# Designing a minibinder against Pseudomonas acyl carrier protein

This site on Pseudomonas acyl carrier protein mixes exposed aliphatic and aromatic side chains with acidic ones. A binder has to cover the greasy surface while leaving nearby charges and hydroxyls with water or a polar partner.

Target sequence: MLTQTCPTFSAGELSRWLATRIADYVNLPLDAIEPDVPLSEYGLDSVYALTLVGEVGTHLGMAVDPTVIWDFPTLRTLAQALASNAGSC

Starting binder, a helical design of 91 residues: MSFEEFAEEKVEKIAEYATSEKGQEILELFEKFIEKVQKKLEEEPGKAEKFYKILIPGLDLLFEMILDAIKDGDEEAKEKAIKILRKMAAQ

Computed backbone of the complex, before any changes:
């Protein structure tokens, strides 16, 4: 009863998943994706950024504001923002 | 549906509501981003279908934000849409 809320993802879980997707998009090894580097520095252009937003929405099972990646442009901040949205349910 | 057909449908829908100066700017910026997507799809033709399928959910989210801003959004919502579309066109 007390746990009958929508599914949640921790910031850590989201960060690991996002890193795998970003590394794949930009063709880098996973360990090259650092939490405080702006994602545009890895060559993540706006088309791939939008693609990532769409995958996030599918992964979380919820509508995601498409501006989130531009408002929170590092792996750490993006993961924290997404975890906050999922947790608010 | 091809990307061109998808894009034409979305452009036409946005254009239906783009009656203001900010609405026209939003339409213009969306069209610029669509051109960028088409160029990227042409750069990797062997992977275009797979890449397009992954992109569709993101395009739908963007389109819904734009449509909401144009139809029912206040000026802040329209300006937010303009700001992000400018970044997307430049990036």
């Amino acid at each position: 009863m007390l746990t009958q809320t929508c599914p949640t993802f921790s910031a850590g879980e989201l960060s690991r998943w996002l890193a795998t997707r970003i590394a794949d998009y930009v063709n880098l090894p996973l360990d090259a994706i650092e939490p405080d580097v702006p994602l545009s520095e890895y060559g993540l252009d706006s088309v791939y950024a939008l693609t990532l937003v769409g995958e996030v929405g599918t992964h979380l099972g919820m509508a995601v504001d498409p501006t989130v990646i531009w408002d929170f442009p590092t792996l750490r901040t993006l993961a924290q923002a997404l975890a906050s949205n999922a947790g608010s349910c | 549906m091809s990307f061109e057909e998808f894009a034409e449908e979305k452009v036409e829908k946005i254009a239906e509501y783009a009656t203001s100066e900010k609405g026209q700017e939003i339409l213009e910026l969306f069209e610029k981003f669509i051109e960028k997507v088409q160029k990227k799809l042409e750069e990797e033709p062997g992977k275009a279908e797979k890449f397009y399928k992954i992109l569709i959910p993101g395009l739908d989210l963007l389109f819904e934000m734009i449509l909401d801003a144009i139809k029912d959004g206040d000026e802040e919502a329209k300006e937010k849409a303009i700001k992000i579309l400018r970044k997307m066109a430049a990036q």

All structures here are models, and the effects on binding are predicted from them, not measured. Each step makes substitutions in the running best, which changes only when a variant outranks it. Residues belong to the binder unless assigned to the target.

## Around target Val47 and Leu50

Step 1, Phe33Gln with Lys40Ile, is predicted to destabilize the complex. Gln33 trades packing against target Ser46, Val47 and Leu50 for a hydrogen bond to that serine. Ile40 still meets target Val47 but cannot keep the salt bridge to target Asp45. Either loss could matter.

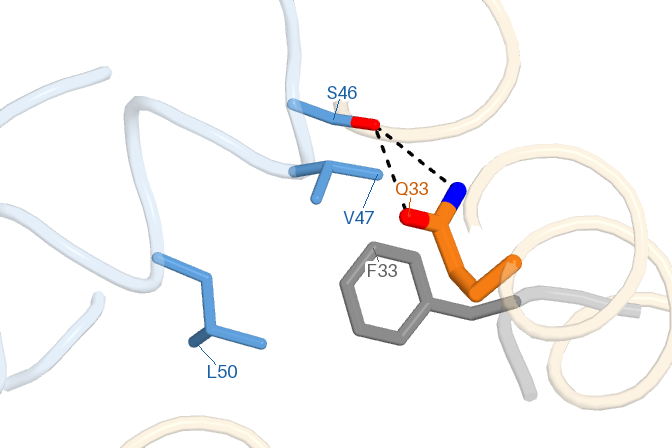
Phe33Gln beside target Ser46, Val47 and Leu50, with the old side chain gray, the new one orange and target residues blue. In every panel, a dashed line is a polar contact in that particular model; the discussion ignores those that don't recur across predictions.

Step 2 pairs Phe33Trp with Leu59Pro, and predicted affinity is about the same. Both new residues retain contact with target Leu50, and Trp33 hydrogen-bonds to target Ser46. Unlike glutamine, tryptophan may supply that bond while preserving nonpolar cover.

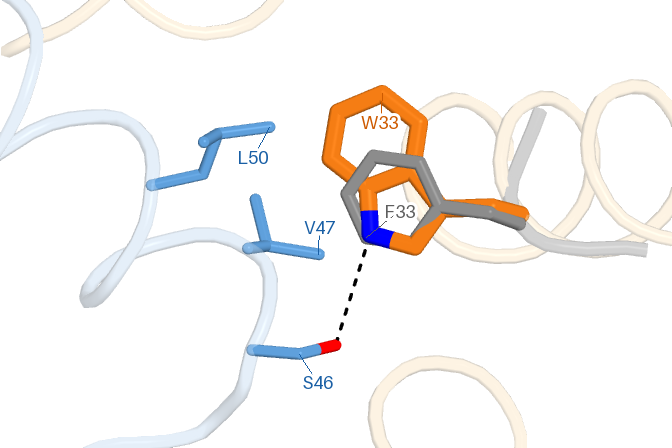
Phe33Trp with target Ser46, Val47 and Leu50.

In step 3, Lys40Glu, Phe51Arg, Ile54Val and Leu61Gln are strongly disfavored by the calculation. No reliable binding arrangement emerges, so the new contacts are unknown. Glu40 might repel target Asp45, the lysine's former partner, but three hydrophobic contact residues change too.

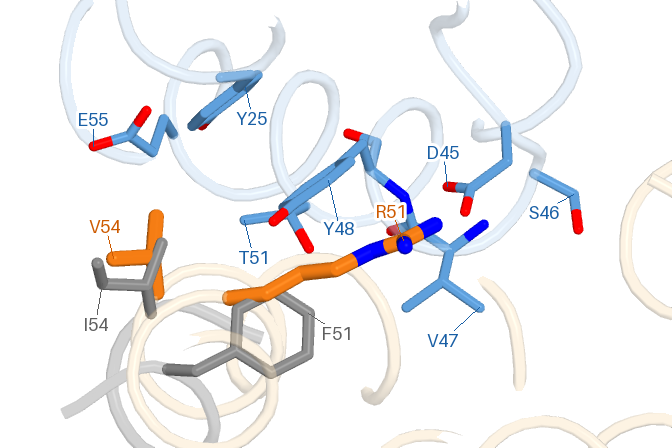
Phe51Arg and Ile54Val laid onto the earlier pose, near target Tyr48, Thr51 and Glu55.

Step 4, Pro57Thr with Gly58Ser, leaves predicted affinity essentially unchanged. Position 57 lets go of target Gly54, while Ser58 settles against target Leu50, which glycine only grazed. This gain may offset the packing lost here and nearby.

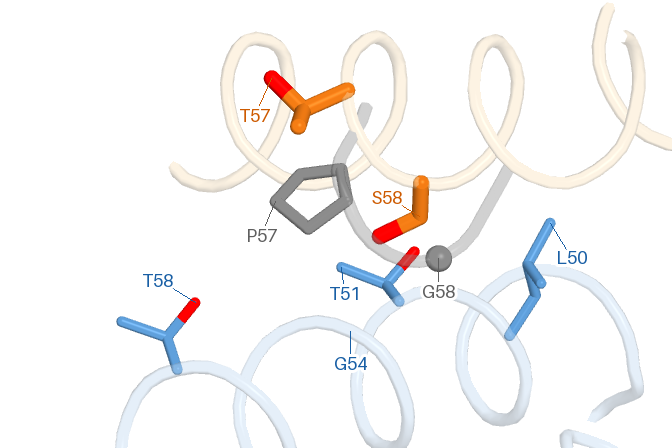
Pro57Thr and Gly58Ser near target Leu50, Thr51 and Gly54.

With Phe33Asp, Phe51Met, Leu62Tyr and Lys80Glu in step 5, the modelled interface deteriorates. Asp33 makes no lasting contact, and Met51 keeps target Tyr48 but loses target Val47. Tyr62 adds contact with target Trp70, apparently too little to compensate for the thinner hydrophobic cover.

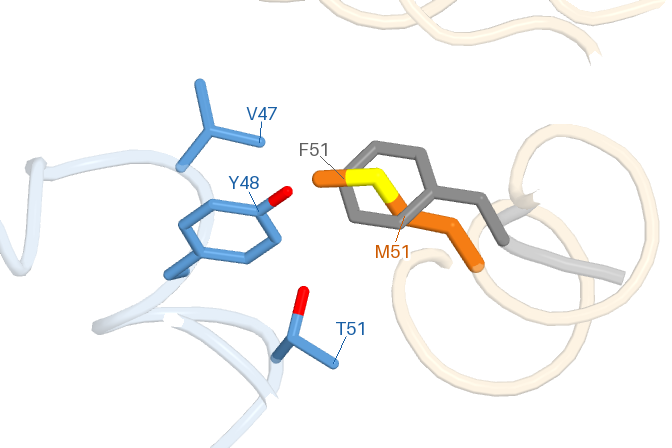
Phe51Met beside target Val47, Tyr48 and Thr51.

Step 6 combines Leu55Ala, Leu59Val, Leu62Ile and Met65Glu, and predicted affinity is far lower. The binder cannot be placed with confidence. All three leucines previously met target Leu50, and Met65 lay against target Pro66, so disrupted nonpolar packing is a plausible cause.

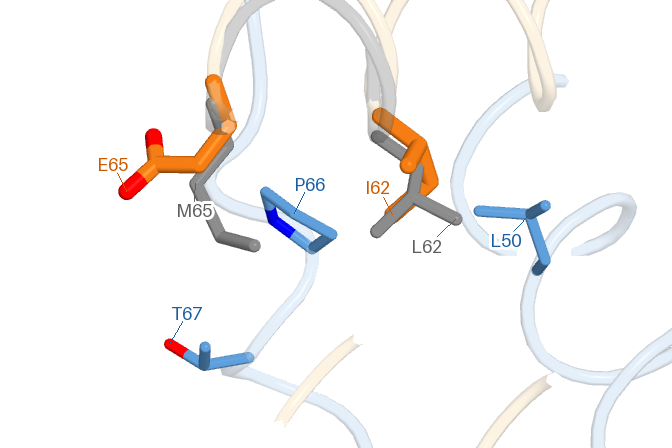
Leu62Ile and Met65Glu with target Leu50, Pro66 and Thr67.

## Target Asp45, Ser46 and their hydrophobic neighbors

Step 7, Glu44Lys, Leu55Phe and Gln91Arg, is expected to reduce affinity. Phe55 keeps the leucine's partners, but Arg91 gives up the glutamine's hydrogen bonds to target Trp70 and the target Leu44 backbone. Ile84 also leaves that tryptophan, so the cost may be spread across several positions.

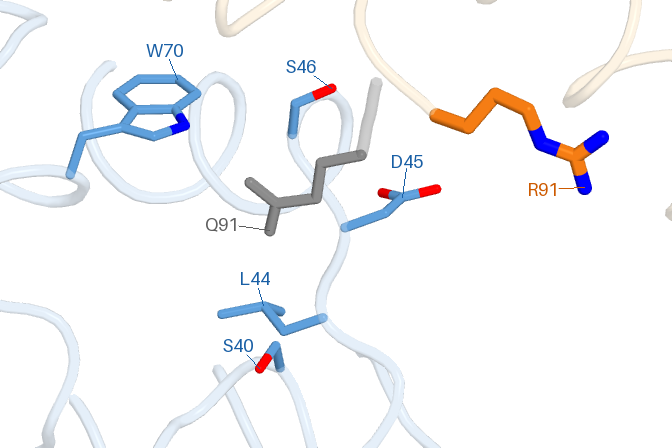
Gln91Arg near target Leu44, Asp45, Ser46 and Trp70.

Lys40Arg and Leu62Asn, in step 8, are disfavored by the calculation. Arg40 preserves the salt bridge to target Asp45, although its packing shifts from target Val47 to Tyr48. Asn62 meets target Pro66 instead of Leu50. Keeping the charge pair seems insufficient when the hydrophobic patch loses cover.

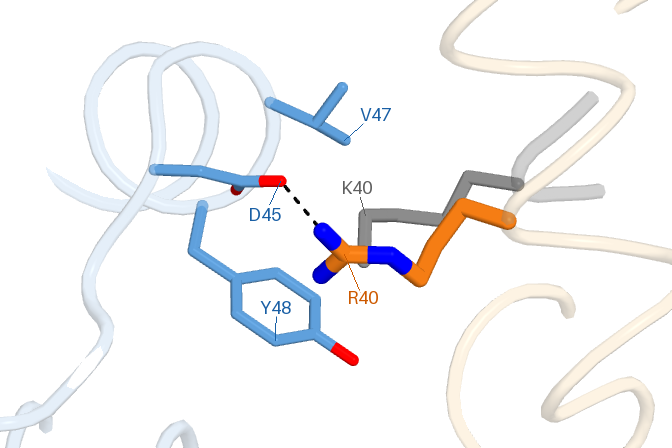
Lys40Arg with target Asp45, Val47 and Tyr48.

Step 9 introduces Asp72Glu, Ala89Leu and Gln91Asn, with little effect on predicted affinity. Positions 72 and 89 stay off the target. The shorter Asn91 touches target Asp45 but lacks the glutamine's hydrogen bonds. Those bonds may be dispensable, or offset by a new one from Lys47 to the target Tyr25 backbone.

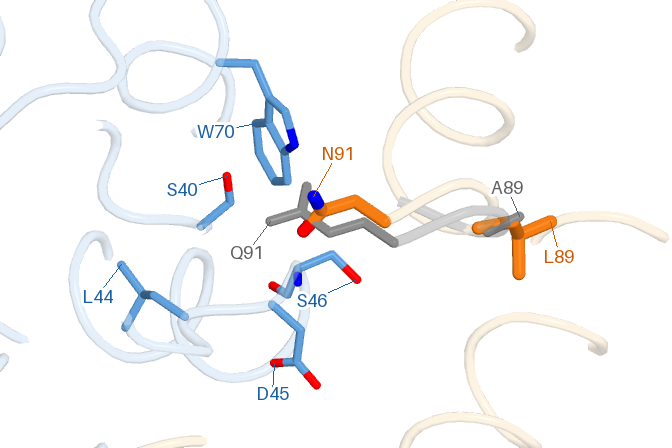
Gln91Asn and Ala89Leu with target Leu44, Asp45 and Trp70.

In step 10, Phe33Tyr, Lys36Arg, Val37Leu and Leu62Ile are predicted to destabilize the complex greatly. The original residues all lay against target Val47 or Leu50. Bulkier or differently branched replacements may fit poorly, but there is no dependable pose to confirm this.

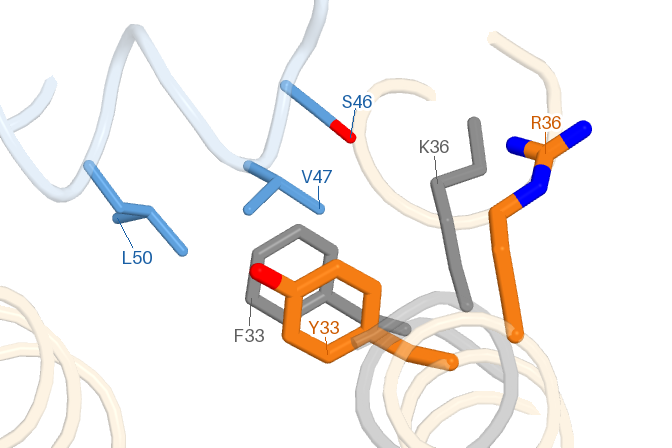
Phe33Tyr and Lys36Arg near target Ser46, Val47 and Leu50.

Step 11 makes Glu44Ile, Leu55Tyr, Gly58Tyr and Lys87Asn, and the modelled interface deteriorates sharply. Placement is again uncertain. Two tyrosines could crowd the surface around target Leu50, and Asn87 might not reach target Trp70 as the lysine did.

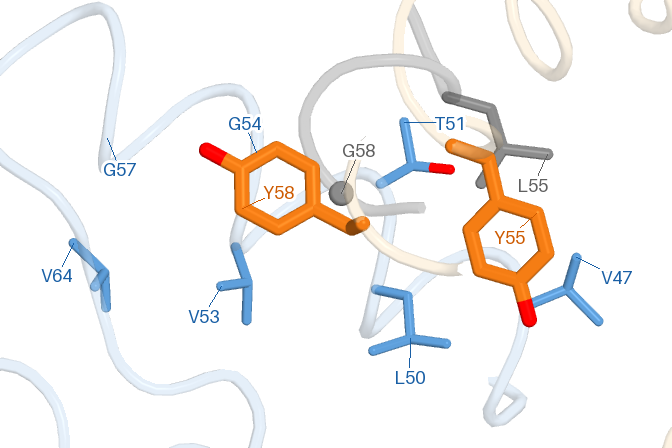
Leu55Tyr and Gly58Tyr near target Val47, Leu50, Thr51 and Gly54.

## The flanks at target Tyr25 and Trp70

With Phe51His and Ile54Pro in step 12, the modelled interface improves, making this variant the running best. His51 keeps target Tyr48 and exchanges target Val47 for Tyr25, while Pro54 retains target Thr51 and Glu55. A polar ring may suit the two tyrosines, though the proline's contribution cannot be separated.

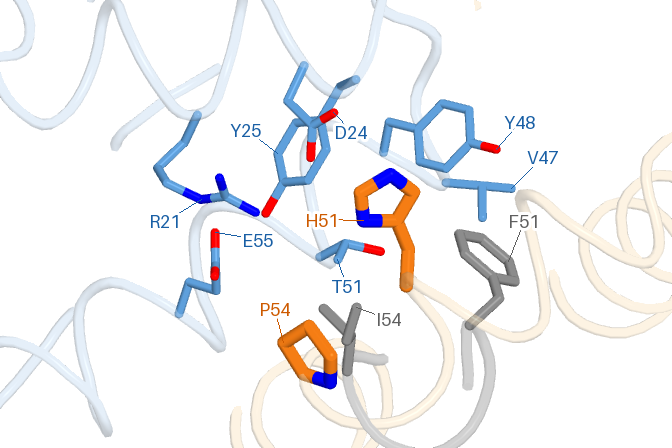
Phe51His and Ile54Pro with target Tyr25, Tyr48, Thr51 and Glu55.

Step 13, Glu31Lys, His51Arg, Leu55Ile and Ile84Leu, is roughly neutral in the calculation and is not kept. Arg51 adds hydrogen bonds to the backbone of target Asp24 and Tyr25, while Ile55 loses target Val47, so the effects may cancel. Leu84 keeps the same partners, and Lys31 has none.

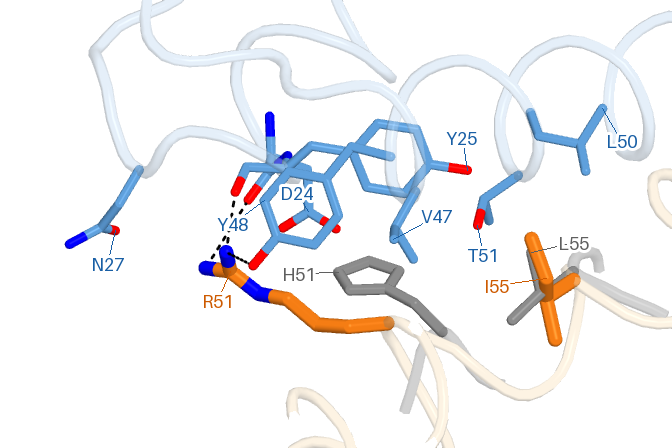
His51Arg and Leu55Ile near target Asp24, Tyr25, Tyr48 and Leu50.

Met88Lys and Gln91Asn lower predicted affinity in step 14. The binder adopts a different pose, in which Lys88 forms a salt bridge with target Asp45. Gone are the methionine's packing against target Trp70 and its backbone hydrogen bond to target Ser46, and Asn91 disengages. Since Gln91Asn is tolerated in step 9, Met88Lys is the likelier cause.

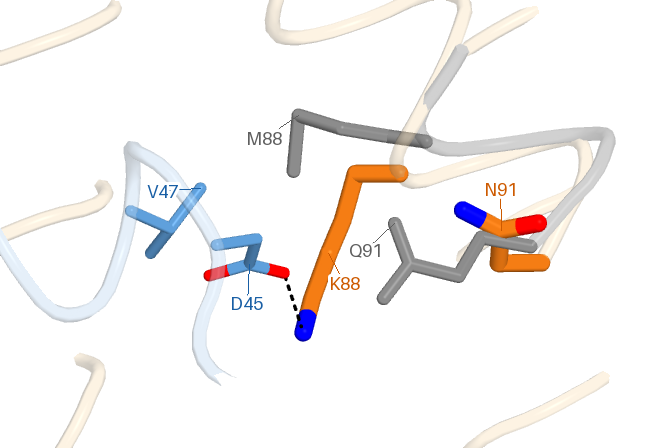
Met88Lys and Gln91Asn near target Asp45 and Val47, with the old binder laid onto the new pose.

Step 15, His51Arg, Pro57Ala and Leu61Ala, is expected to enhance affinity and becomes the running best. Arg51 stays against target Tyr25 and Tyr48 while forming a salt bridge with target Asp24 and a hydrogen bond to its backbone. The alanines still reach target Gly54 and Pro66, though Leu55 loses packing. The salt bridge, absent in step 13, may explain the gain, but the smaller side chains could also contribute.

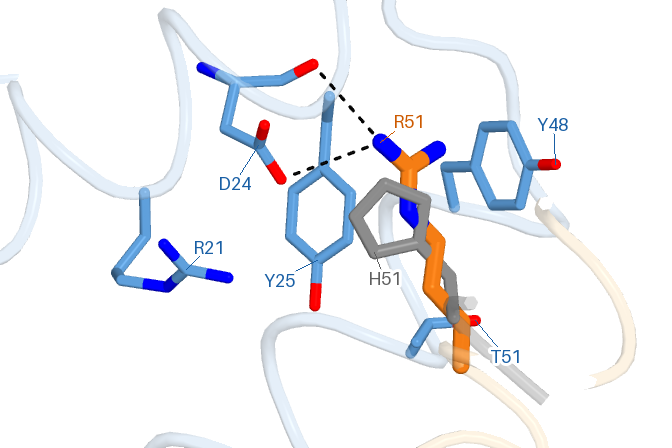
His51Arg beside target Asp24, Tyr25 and Tyr48.

## Target Leu50 and the binder's periphery

In step 16, Lys32Glu, Leu41Ala, Glu49Lys and Leu59Ile are favored by the calculation, and all are carried forward. The first three positions have no persistent target contact before or after, and Ile59 merely brushes target Leu50, where leucine packed. The contacts do not explain this gain.

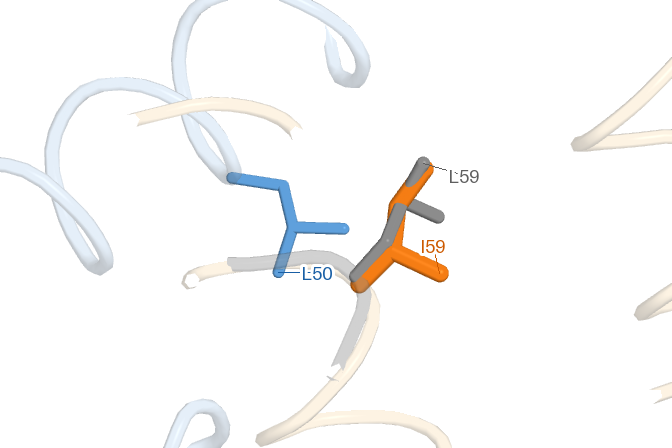
Leu59Ile beside target Leu50.

Step 17 brings Phe33Ser, Leu55Phe, Ile59Leu and Ile84Phe, and predicted affinity is much lower. Phe55 and Leu59 gain packing against target Leu50, and Phe84 keeps target Thr67 and Trp70. However, Ser33 disengages, Lys36 and Val37 leave target Val47, and Lys40 loses its salt bridge. Loosening the binder's second helix probably outweighs the gains.

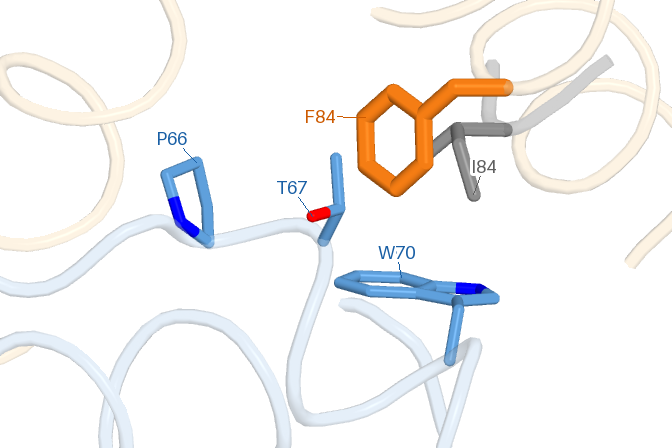
Ile84Phe with target Pro66, Thr67 and Trp70.

## The interface as a whole

The best design comes from step 16: MSFEEFAEEKVEKIAEYATSEKGQEILELFEEFIEKVQKKAEEEPGKAKKRYKPLIAGIDALFEMILDAIKDGDEEAKEKAIKILRKMAAQ

It carries Lys32Glu, Leu41Ala, Glu49Lys, Phe51Arg, Ile54Pro, Pro57Ala, Leu59Ile and Leu61Ala. Its interface is confidently modelled, and its predicted affinity is far higher than the starting binder's.

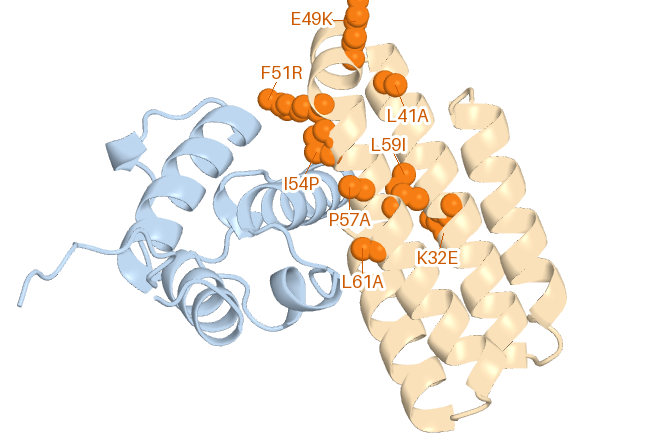
The final complex, with the target pale blue, the binder pale orange and side chains that differ from the start as orange spheres.

Because substitutions always come in groups, preferences at single positions are inferences. The predictions favor hydrophobic cover over target Val47 and Leu50, supplied by Phe33, Val37 and Leu62. They also favor keeping Met65 against target Pro66, and Ile84, Lys87 and Met88 against target Trp70. Around this core, the favored design pairs positive side chains with acids: Lys40 with target Asp45, and Arg51 with target Asp24 beside the two tyrosines. Proline at 54 and alanines at 57 and 61 fit well, while Gln91's hydrogen bonds appear replaceable.

The calculation disfavors variants with small or polar nonaromatic residues at 33, aromatics or alanine at 55, lysine at 88, or any tested replacement of Lys40 or Leu62. Even conservative substitutions are predicted to be costly when several are made together around target Val47 and Leu50.